# Nanobody mutations against YmgB/AriR

The nanobody covers a mostly helical, largely hydrophobic surface of the biofilm development protein YmgB/AriR from Enterobacterales, along with adjoining loop residues. All structures and outcomes here are computed, and none has been measured.

Target: MQIEAEQTVTEISDYLNVRETPTLSEVEILGTVVSGLLSSHYPVSNKAIIEGLVRHLEQETNISNQQGCRNLLELVLLSTQDDVI

Starting nanobody: QVKLQESGGGLVQPGGSLRLSCASSVPISSIAIMGWYRQAPGKQRELVAGILPGGSTIYADSVKGRFTISRDDAKNTVFLQMNSLTTEDTAVYYCNAYRFLRGSLNEYWGQGTQVTVSS

Predicted complex (target, then binder):
């Protein structure tokens, strides 16, 4: 695992670099989530974004938007894990 | 990084109008939400208005019907049209943007532009 950990970190870094910029649809989903947080006077944090994306996904009926929301969740969750020292 | 440049502030009489602009160094179509905050002397910074990539808007109750936020994606600029100004609108107005980068939503601020409403 420790020897493989360096290779795994490289693979995660490559994945994050490829998915660094969200699609236009994903940007719109993020805007909707963030606007809800701002309107409710909640801080905009990774935790709040994750919770907002989960709520959005539970209510979304469009399959493409559901996938966009899942893609965003993966990116935020991977980034949140990387932020933990 | 996202750089935001405000313009359009100044001195205006009560009942007057001003239009603020915020130019972005990146395409605003890539920004999850852009908006305006303001801070009056001795008060906390408060949300004024926000606009999403699809054109949906949010407004503070204190400015609804008087202020209009808009965007011009070709110019990478967001505007705040401020009408029917009162002395209570006197503040430094800050442009704000949230952009998703490397799995995190990052917040960016302009330097602020002073709006003074005085007789």
């Amino acid at each position: 695992m420790q020897i493989e950990a360096e290779q795994t970190v490289t693979e995660i870094s490559d994945y994050l670099n490829v998915r660094e910029t969200p699609t236009l649809s994903e940007v719109e989903i993020l805007g909707t989530v963030v606007s809800g947080l701002l309107s409710s006077h909640y801080p905009v944090s990774n935790k709040a974004i994750i919770e907002g994306l989960v709520r959005h996904l539970e209510q979304e009926t469009n399959i493409s938007n559901q996938q966009g929301c899942r893609n965003l969740l993966e990116l935020v969750l991977l980034s949140t894990q990387d932020d933990v020292i | 990084q996202v750089k935001l440049q405000e313009s359009g502030g100044g001195l205006v009489q009560p009942g007057g109008s001003l239009r603020l602009s915020c130019a972005s160094s990146v395409p605003i179509s890539s920004i999850a939400i852009m908006g305006w905050y303001r801070q009056a002397p001795g008060k906390q910074r408060e949300l004024v208005a926000g606009i999403l990539p699809g054109g949906s808007t949010i407004y503070a109750d204190s400015v609804k019907g008087r202020f209009t936020i808009s965007r011009d994606d070709a110019k990478n600029t967001v505007f705040l049209q401020m009408n029917s100004l009162t002395t209570e609108d006197t503040a430094v107005y800050y442009c704000n943007a949230y952009r998703f980068l490397r799995g995190s939503l990052n917040e960016y601020w302009g330097q602020g532009t002073q709006v003074t409403v005085s007789s």

Numbering is sequential along each chain, with no antibody scheme applied. CDR1 and CDR2 lie along the target helix carrying Leu30, Val34 and Leu38, while CDR3 reaches target Glu20, Ile49 and Leu75. Each trial mutates the nanobody's best version so far, the working design.

## Trial 1: Phe100Leu

Phe100 in CDR3 packs against target Pro22, Leu30, Leu75 and Val76. The mutation is predicted to be neutral and is not kept. The nanobody adopts a different pose, with Leu100 grazing target Arg55 and Glu58, so this says little about the original pocket.

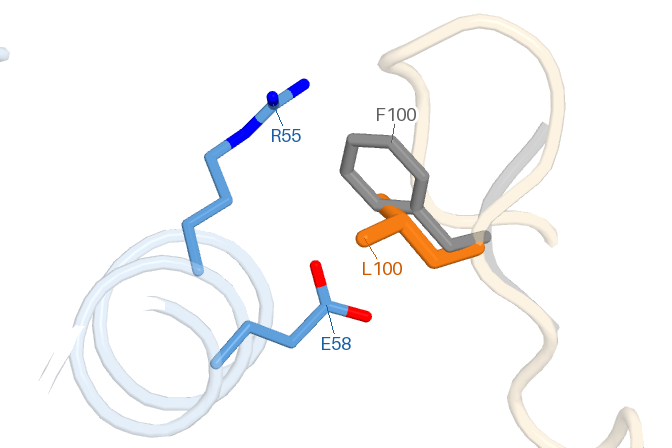
Phe100Leu near target Arg55 and Glu58, old binder overlaid on the new pose, with the old side chain gray, the new orange and target residues blue. Each close-up shows one of several predicted models, with close polar atoms joined by dashes; the discussion ignores those that don't recur across predictions.

## Trial 2: Leu52Pro

Leu52 in CDR2 rests on target Gly31. Predicted binding is much stronger with proline, which enters the working design. Pro52 keeps that contact, and nanobody Leu47 and Ile58 gain packing against target Leu38. A compact, rigid ring probably lets the helix sit closer.

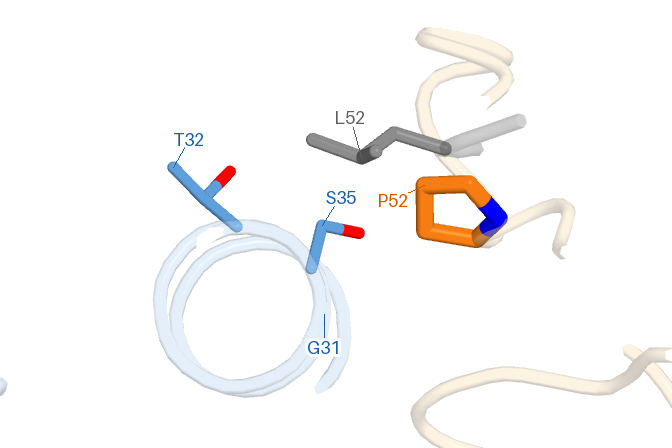
Leu52Pro beside target Gly31, Thr32 and Ser35.

## Trial 3: Phe100Leu/Leu105Ser

Phe100 fills its hydrophobic pocket, and Leu105, also in CDR3, contacts target Ile49. The pair scores far below the working design. The pose shifts, Leu100 retains only target Leu75 and Val76, and Ser105 has no steady partner. Losing a hydrophobic anchor at 105 is a plausible cause, though not isolated.

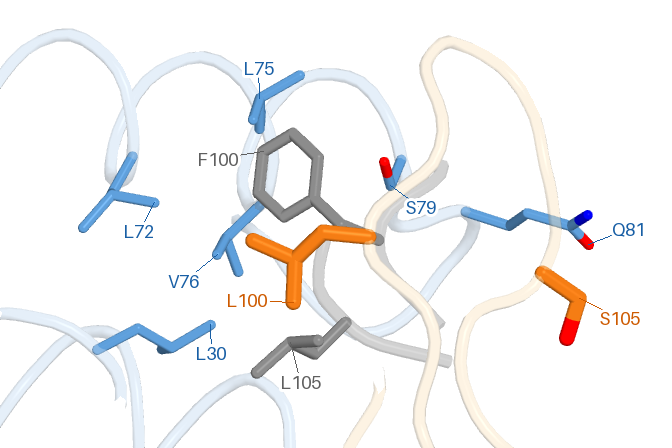
Phe100Leu/Leu105Ser with target Leu30, Leu75 and Val76, old binder overlaid on the new pose.

## Trial 4: Ile33Leu/Leu105Tyr

Ile33 in CDR1 spans target Val34, Ser35 and Leu38, while Leu105 meets target Ile49. Predicted affinity is much lower. Tyr105 packs on target Val44, Ser45 and Ile49 and hydrogen-bonds to the Val44 backbone, but Leu33 loses target Ser35 and Phe100 loses target Leu75. Either mutation could disturb the fit.

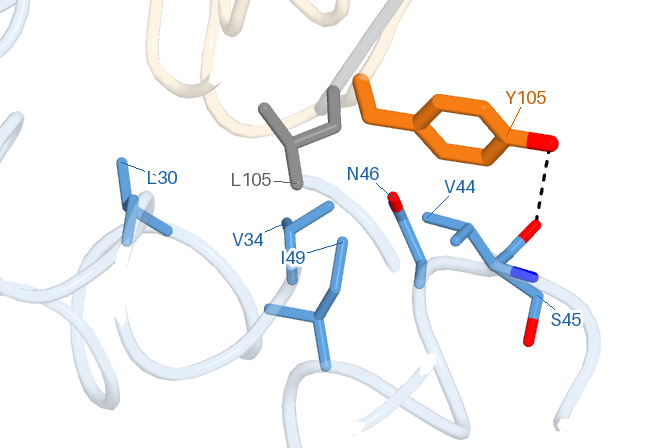
Leu105Tyr among target Val44, Ser45 and Ile49.

## Trial 5: Ser30Thr/Phe100Leu

Ser30 in CDR1 brushes target Val27, and Phe100 sits in its pocket. Together the mutations are predicted to stabilize the complex, and both are carried forward. Thr30 remains peripheral, while Leu100 holds target Pro22, Leu30 and Val76. Nanobody Arg102 gains packing and a backbone hydrogen bond with target Glu20, and Gly103 bonds to target Asn46. The smaller leucine may let CDR3 settle, but the credit belongs to the pair.

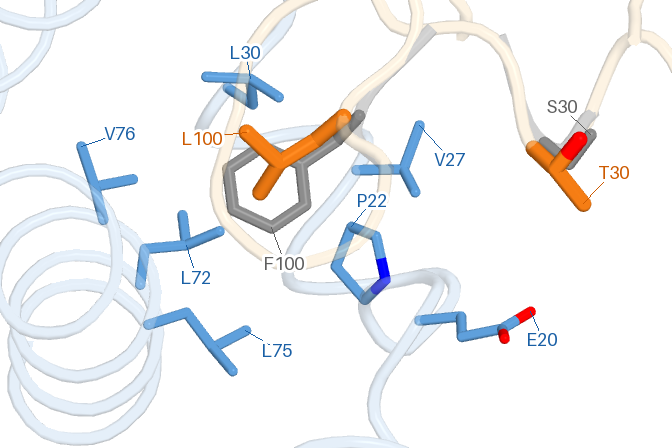
Ser30Thr/Phe100Leu with target Pro22, Val27, Leu30 and Val76.

## Trial 6: Leu105Pro

Leu105 now packs against target Val44 and Ile49, and its backbone hydrogen-bonds to target Asn46. Proline is predicted to be strongly deleterious. The pose shifts and Pro105 makes no lasting contact. Lacking both an amide hydrogen and leucine's reach, it probably cannot do either job.

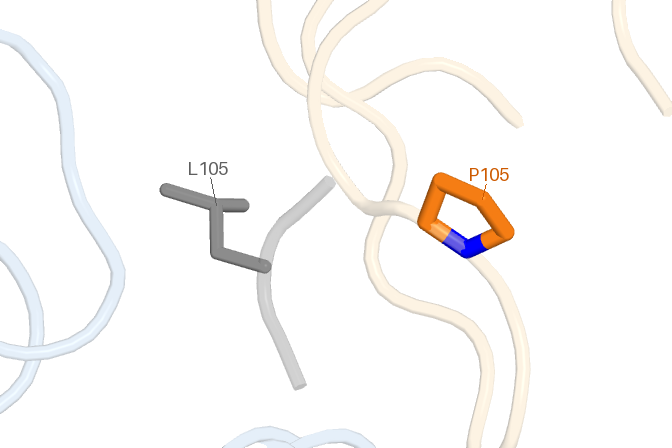
Leu105Pro, old binder overlaid on the new pose, with no target residue close enough to draw.

## Trial 7: Gly103Arg

The backbone of Gly103 in CDR3 hydrogen-bonds to target Asn46. With arginine, predicted binding is weaker. Arg103 instead contacts target Glu20, Leu75, Leu78 and Ser79, while neighboring Arg102 loses its packing on target Glu20. The new contacts apparently do not repay the rearrangement.

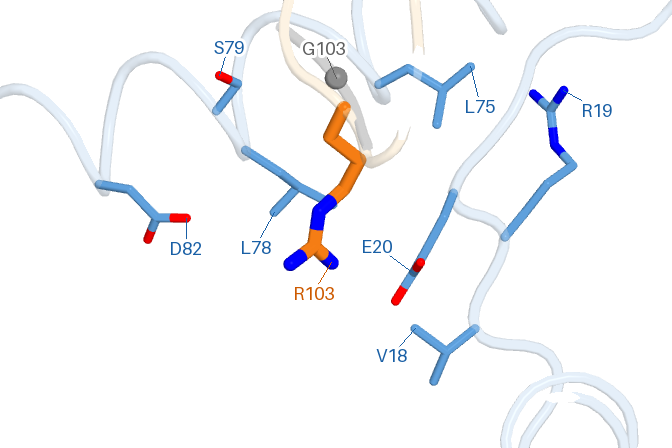
Gly103Arg near target Glu20, Leu75, Leu78 and Ser79.

## Trial 8: Thr30Ser/Leu101Arg/Arg102Gly

Thr30 grazes target Val27 and Leu101 grazes target Glu20, with which Arg102 forms a salt bridge. Predicted affinity is lower. Gly102 keeps only the backbone hydrogen bond, Ser30 and Arg101 remain marginal, and nanobody Gly103 loses target Asn46. The missing salt bridge, which Arg101 does not replace, is a likely contributor.

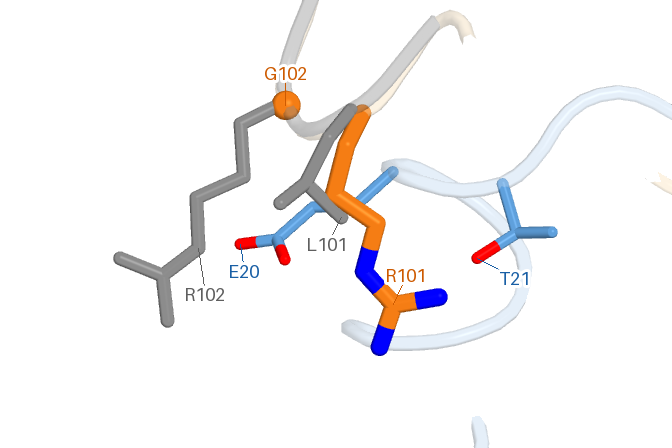
Leu101Arg/Arg102Gly beside target Glu20 and Thr21.

## Trial 9: Arg99Ser

Arg99 in CDR3 only skims target Thr21. Serine is predicted to destabilize the complex greatly. It has no steady contact, and nanobody Ile33, Pro53 and Gly103 lose target Leu38, Val27 and Asn46, respectively. Direct contacts do not explain so large an effect; Arg99 may support the loop's shape.

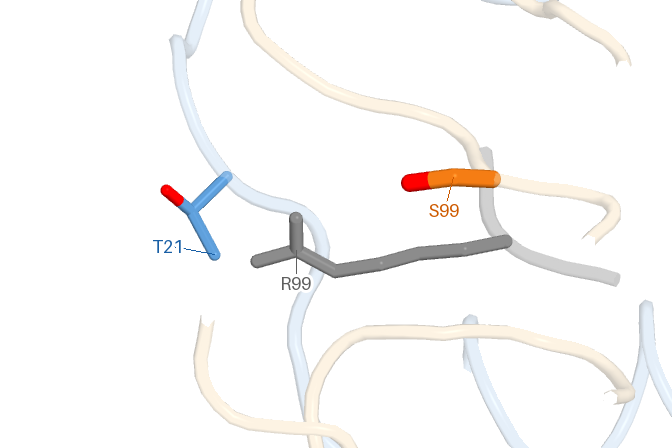
Arg99Ser near target Thr21.

## Trial 10: Thr30Met/Gly103Thr

Thr30 lies lightly against target Val27, and Gly103 bonds to target Asn46. This variant scores far below the working design. Met30 reaches target Leu24 and the Thr103 backbone bonds to target Ser79, but neither 103 nor Leu105 still bonds to target Asn46. As with arginine, a side chain at 103 may distort the turn, although Met30 could contribute.

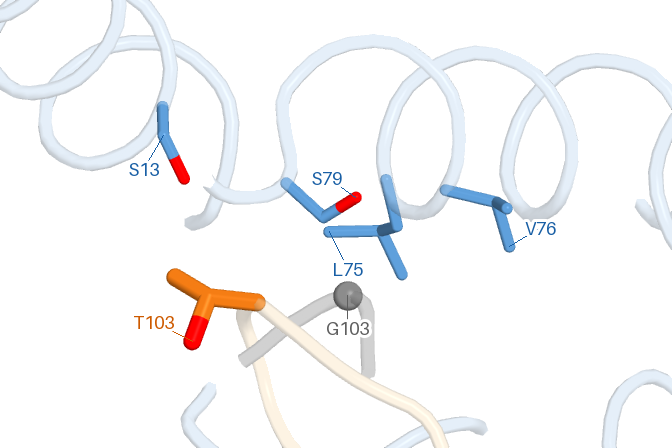
Gly103Thr near target Leu75, Val76 and Ser79.

## Trial 11: Ser29Tyr/Ile31Val/Leu105Ala

In CDR1, Ser29 brushes target Leu24 and Val27, and Ile31 the latter; Leu105 holds target Val44, Asn46 and Ile49. Predicted binding is much weaker. The pose shifts: Val31 packs on target Val27, Tyr29 has no steady partner, and Ala105 merely grazes target Ser79. The resemblance to Ser105 and Pro105 suggests a lost anchor.

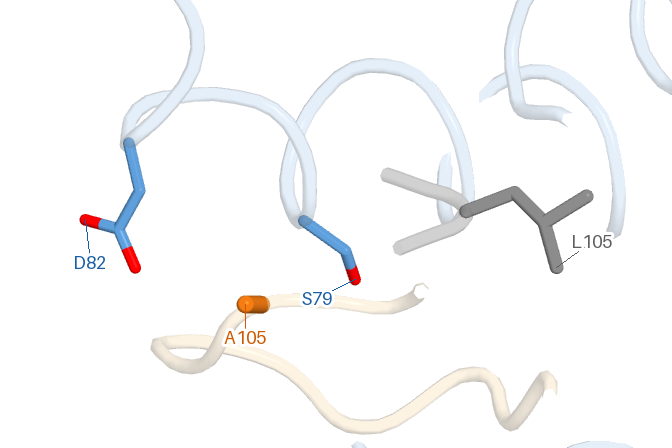
Leu105Ala near target Ser79 and Asp82, old binder overlaid on the new pose.

## Trial 12: Ala32Phe/Arg99Lys/Arg102Tyr

Ala32 in CDR1 packs against target Leu30, Arg99 skims target Thr21, and Arg102 pairs with target Glu20. The combination is predicted to be highly deleterious. No reliable pose emerges, so crowding at 32 and lost charge at 102 are only possible explanations.

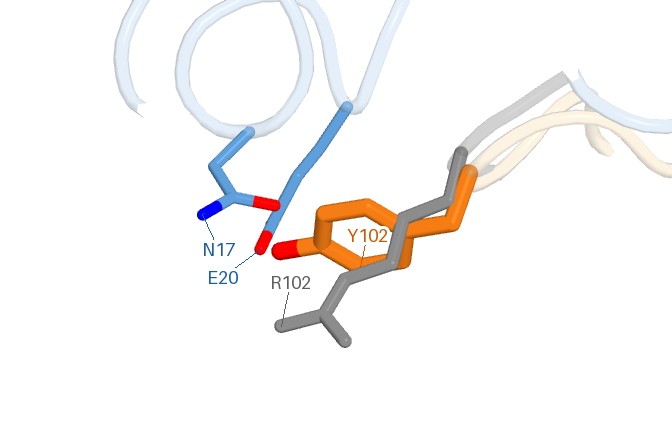
Arg102Tyr near target Asn17 and Glu20, with the variant overlaid on the earlier pose.

## Trial 13: Leu105Tyr

Leu105 contacts target Val44, Asn46 and Ile49. With tyrosine as the sole mutation, predicted affinity is far lower. Only the packing on target Ile49 survives. The ring seems too bulky for this site, which may also explain trial 4.

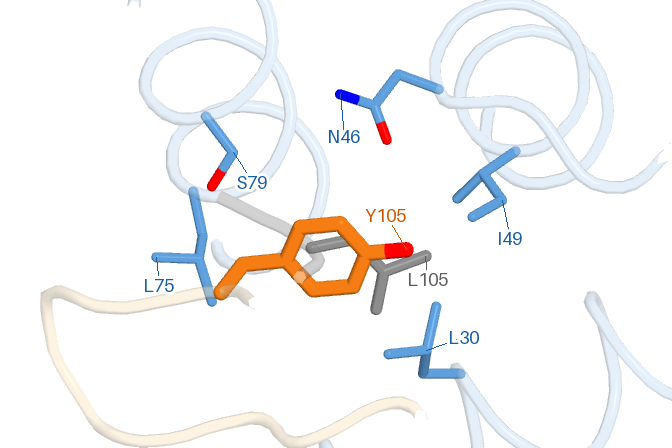
Leu105Tyr near target Asn46 and Ile49, old binder overlaid on the new pose.

## Trial 14: Ile58Phe/Tyr98His/Leu105Gln

Ile58 in CDR2 rests on target Leu38, Tyr98 in CDR3 covers target Val34, Leu38 and Val44, and Leu105 adjoins target Val44 and Ile49. The variant scores far below the working design. Its pose is too uncertain to assign contacts. More polar side chains at 98 and 105 plausibly suit this hydrophobic patch poorly, but no mutation is isolated.

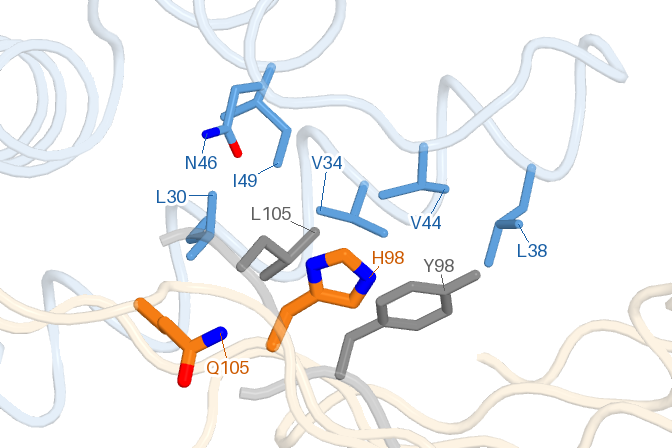
Tyr98His/Leu105Gln with target Val34, Leu38, Val44 and Ile49.

## Trial 15: Leu101Ile/Leu105Val

Leu101 grazes target Glu20, while Leu105 occupies its site by target Val44 and Ile49. Predicted binding is essentially unchanged, and the working design stands. Ile101 remains marginal. Val105 packs on target Val44, Ser45 and Ile49 and keeps the bond to target Asn46, suggesting that another branched aliphatic residue can serve.

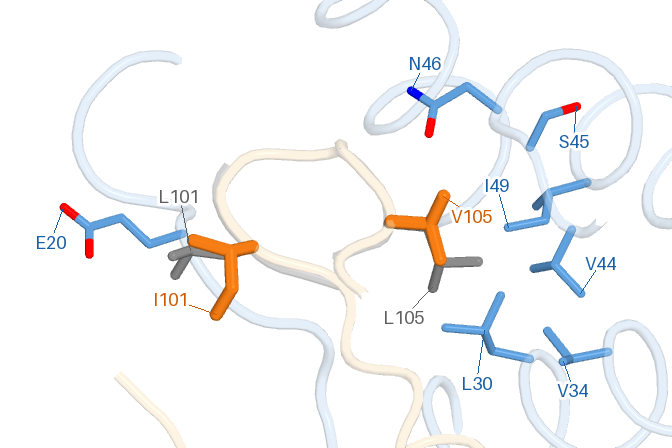
Leu101Ile/Leu105Val with target Glu20, Val44, Asn46 and Ile49.

## Trial 16: Leu101Ile/Ser104Ile/Glu107Gln

Within CDR3, Leu101 brushes target Glu20, Ser104 hydrogen-bonds to target Ser79, and Glu107 has no steady contact. The set is predicted to be beneficial and joins the working design. Ile101 grazes target Glu20 and Thr21, Ile104 grazes target Asn46 and Ser79, and Gln107 stays clear. These contacts do not explain the gain; loop conformation or the removed negative charge might.

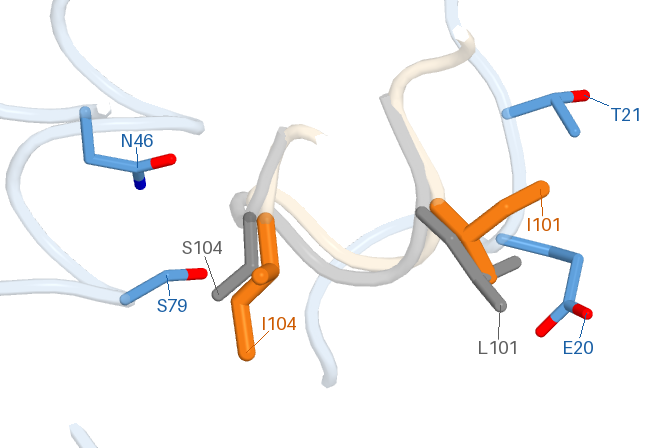
Leu101Ile/Ser104Ile near target Glu20, Thr21, Asn46 and Ser79.

## Trial 17: Ile31Phe/Leu100Phe

Ile31 skims target Val27, and Leu100 packs against target Pro22, Leu30 and Val76. The pair is predicted to destabilize the complex substantially. Phe31 remains marginal and Phe100 adds target Leu72 and Leu75, but nanobody Tyr98 loses target Val34 and Leu38, and Arg102 loses a backbone bond to target Ser79. Extra bulk at either position may displace CDR3.

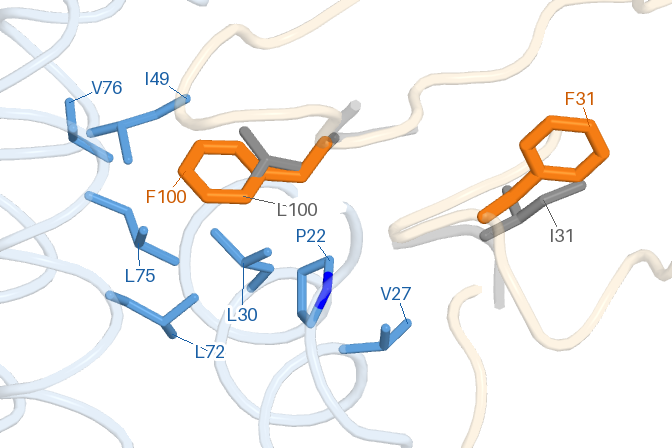
Ile31Phe/Leu100Phe with target Val27, Leu30, Leu72 and Leu75.

## Trial 18: Ser29Tyr

Ser29 lightly touches target Leu24 and Val27. Tyrosine is predicted to be neutral and is not adopted. It packs on target Leu24, probably too peripherally to matter, which makes it an unlikely cause of the loss in trial 11.

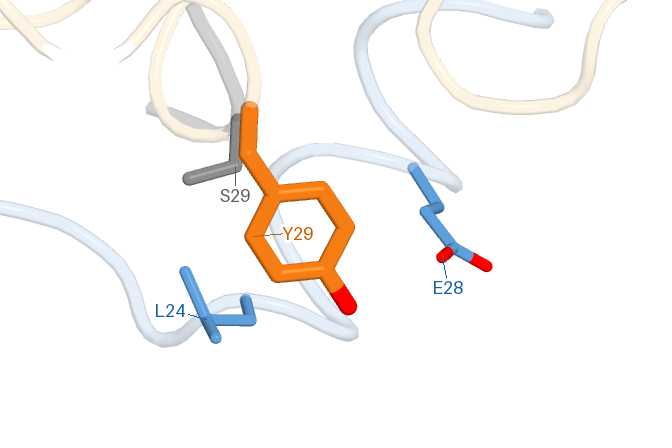
Ser29Tyr beside target Leu24 and Glu28.

## Trial 19: Ile104Tyr/Leu105Ile

Ile104 grazes target Asn46 and Ser79, while Leu105 bonds to the former and packs on target Ile49. The variant scores level with the working design, which is retained. Tyr104 packs against target Asn46, and Ile105 preserves the backbone bond while contacting target Ser45, Asn46 and Ile49. Branched aliphatic chemistry again appears sufficient at 105.

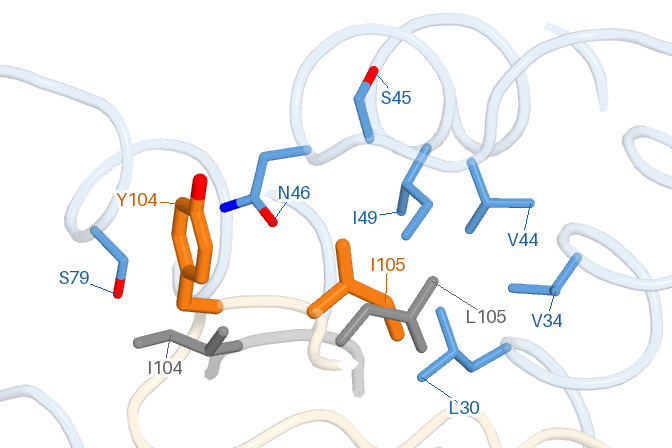
Ile104Tyr/Leu105Ile with target Ser45, Asn46, Ile49 and Ser79.

## The resulting design

The best design comes from trial 16 and carries Ser30Thr/Leu52Pro/Phe100Leu/Leu101Ile/Ser104Ile/Glu107Gln. Its predicted binding is far stronger than that of the starting nanobody, and its interface is modelled with confidence.

Final nanobody: QVKLQESGGGLVQPGGSLRLSCASSVPISTIAIMGWYRQAPGKQRELVAGIPPGGSTIYADSVKGRFTISRDDAKNTVFLQMNSLTTEDTAVYYCNAYRLIRGILNQYWGQGTQVTVSS

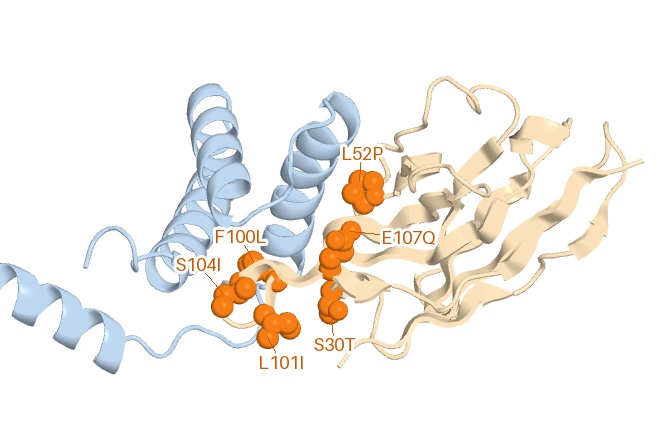
The final complex, target pale blue and nanobody pale orange, with side chains that differ from the start as orange spheres.

## What the target wants

The predictions favor close hydrophobic packing along the target helix: nanobody Ala32 on target Leu30, compact Pro52 over target Gly31, and Ile33, Ile58 and Tyr98 around target Leu38. Of these, only the proline is supported by a single mutation.

In CDR3, they favor leucine at 100, in the company of Thr30, and leucine, valine or isoleucine at 105 against target Ile49. Arg102 supplies the salt bridge to target Glu20, and the backbones of Gly103 and residue 105 bond to target Asn46. Arg99 is worth keeping despite its slight contact, whereas positions 29, 101 and 104 appear more tolerant.

The predictions disfavor tyrosine, proline and small or polar residues at 105, side chains at 103, and combinations that remove Arg102 or add phenylalanine at both 31 and 100. New contacts are a poor guide when they cost the existing helix packing or backbone hydrogen bonds.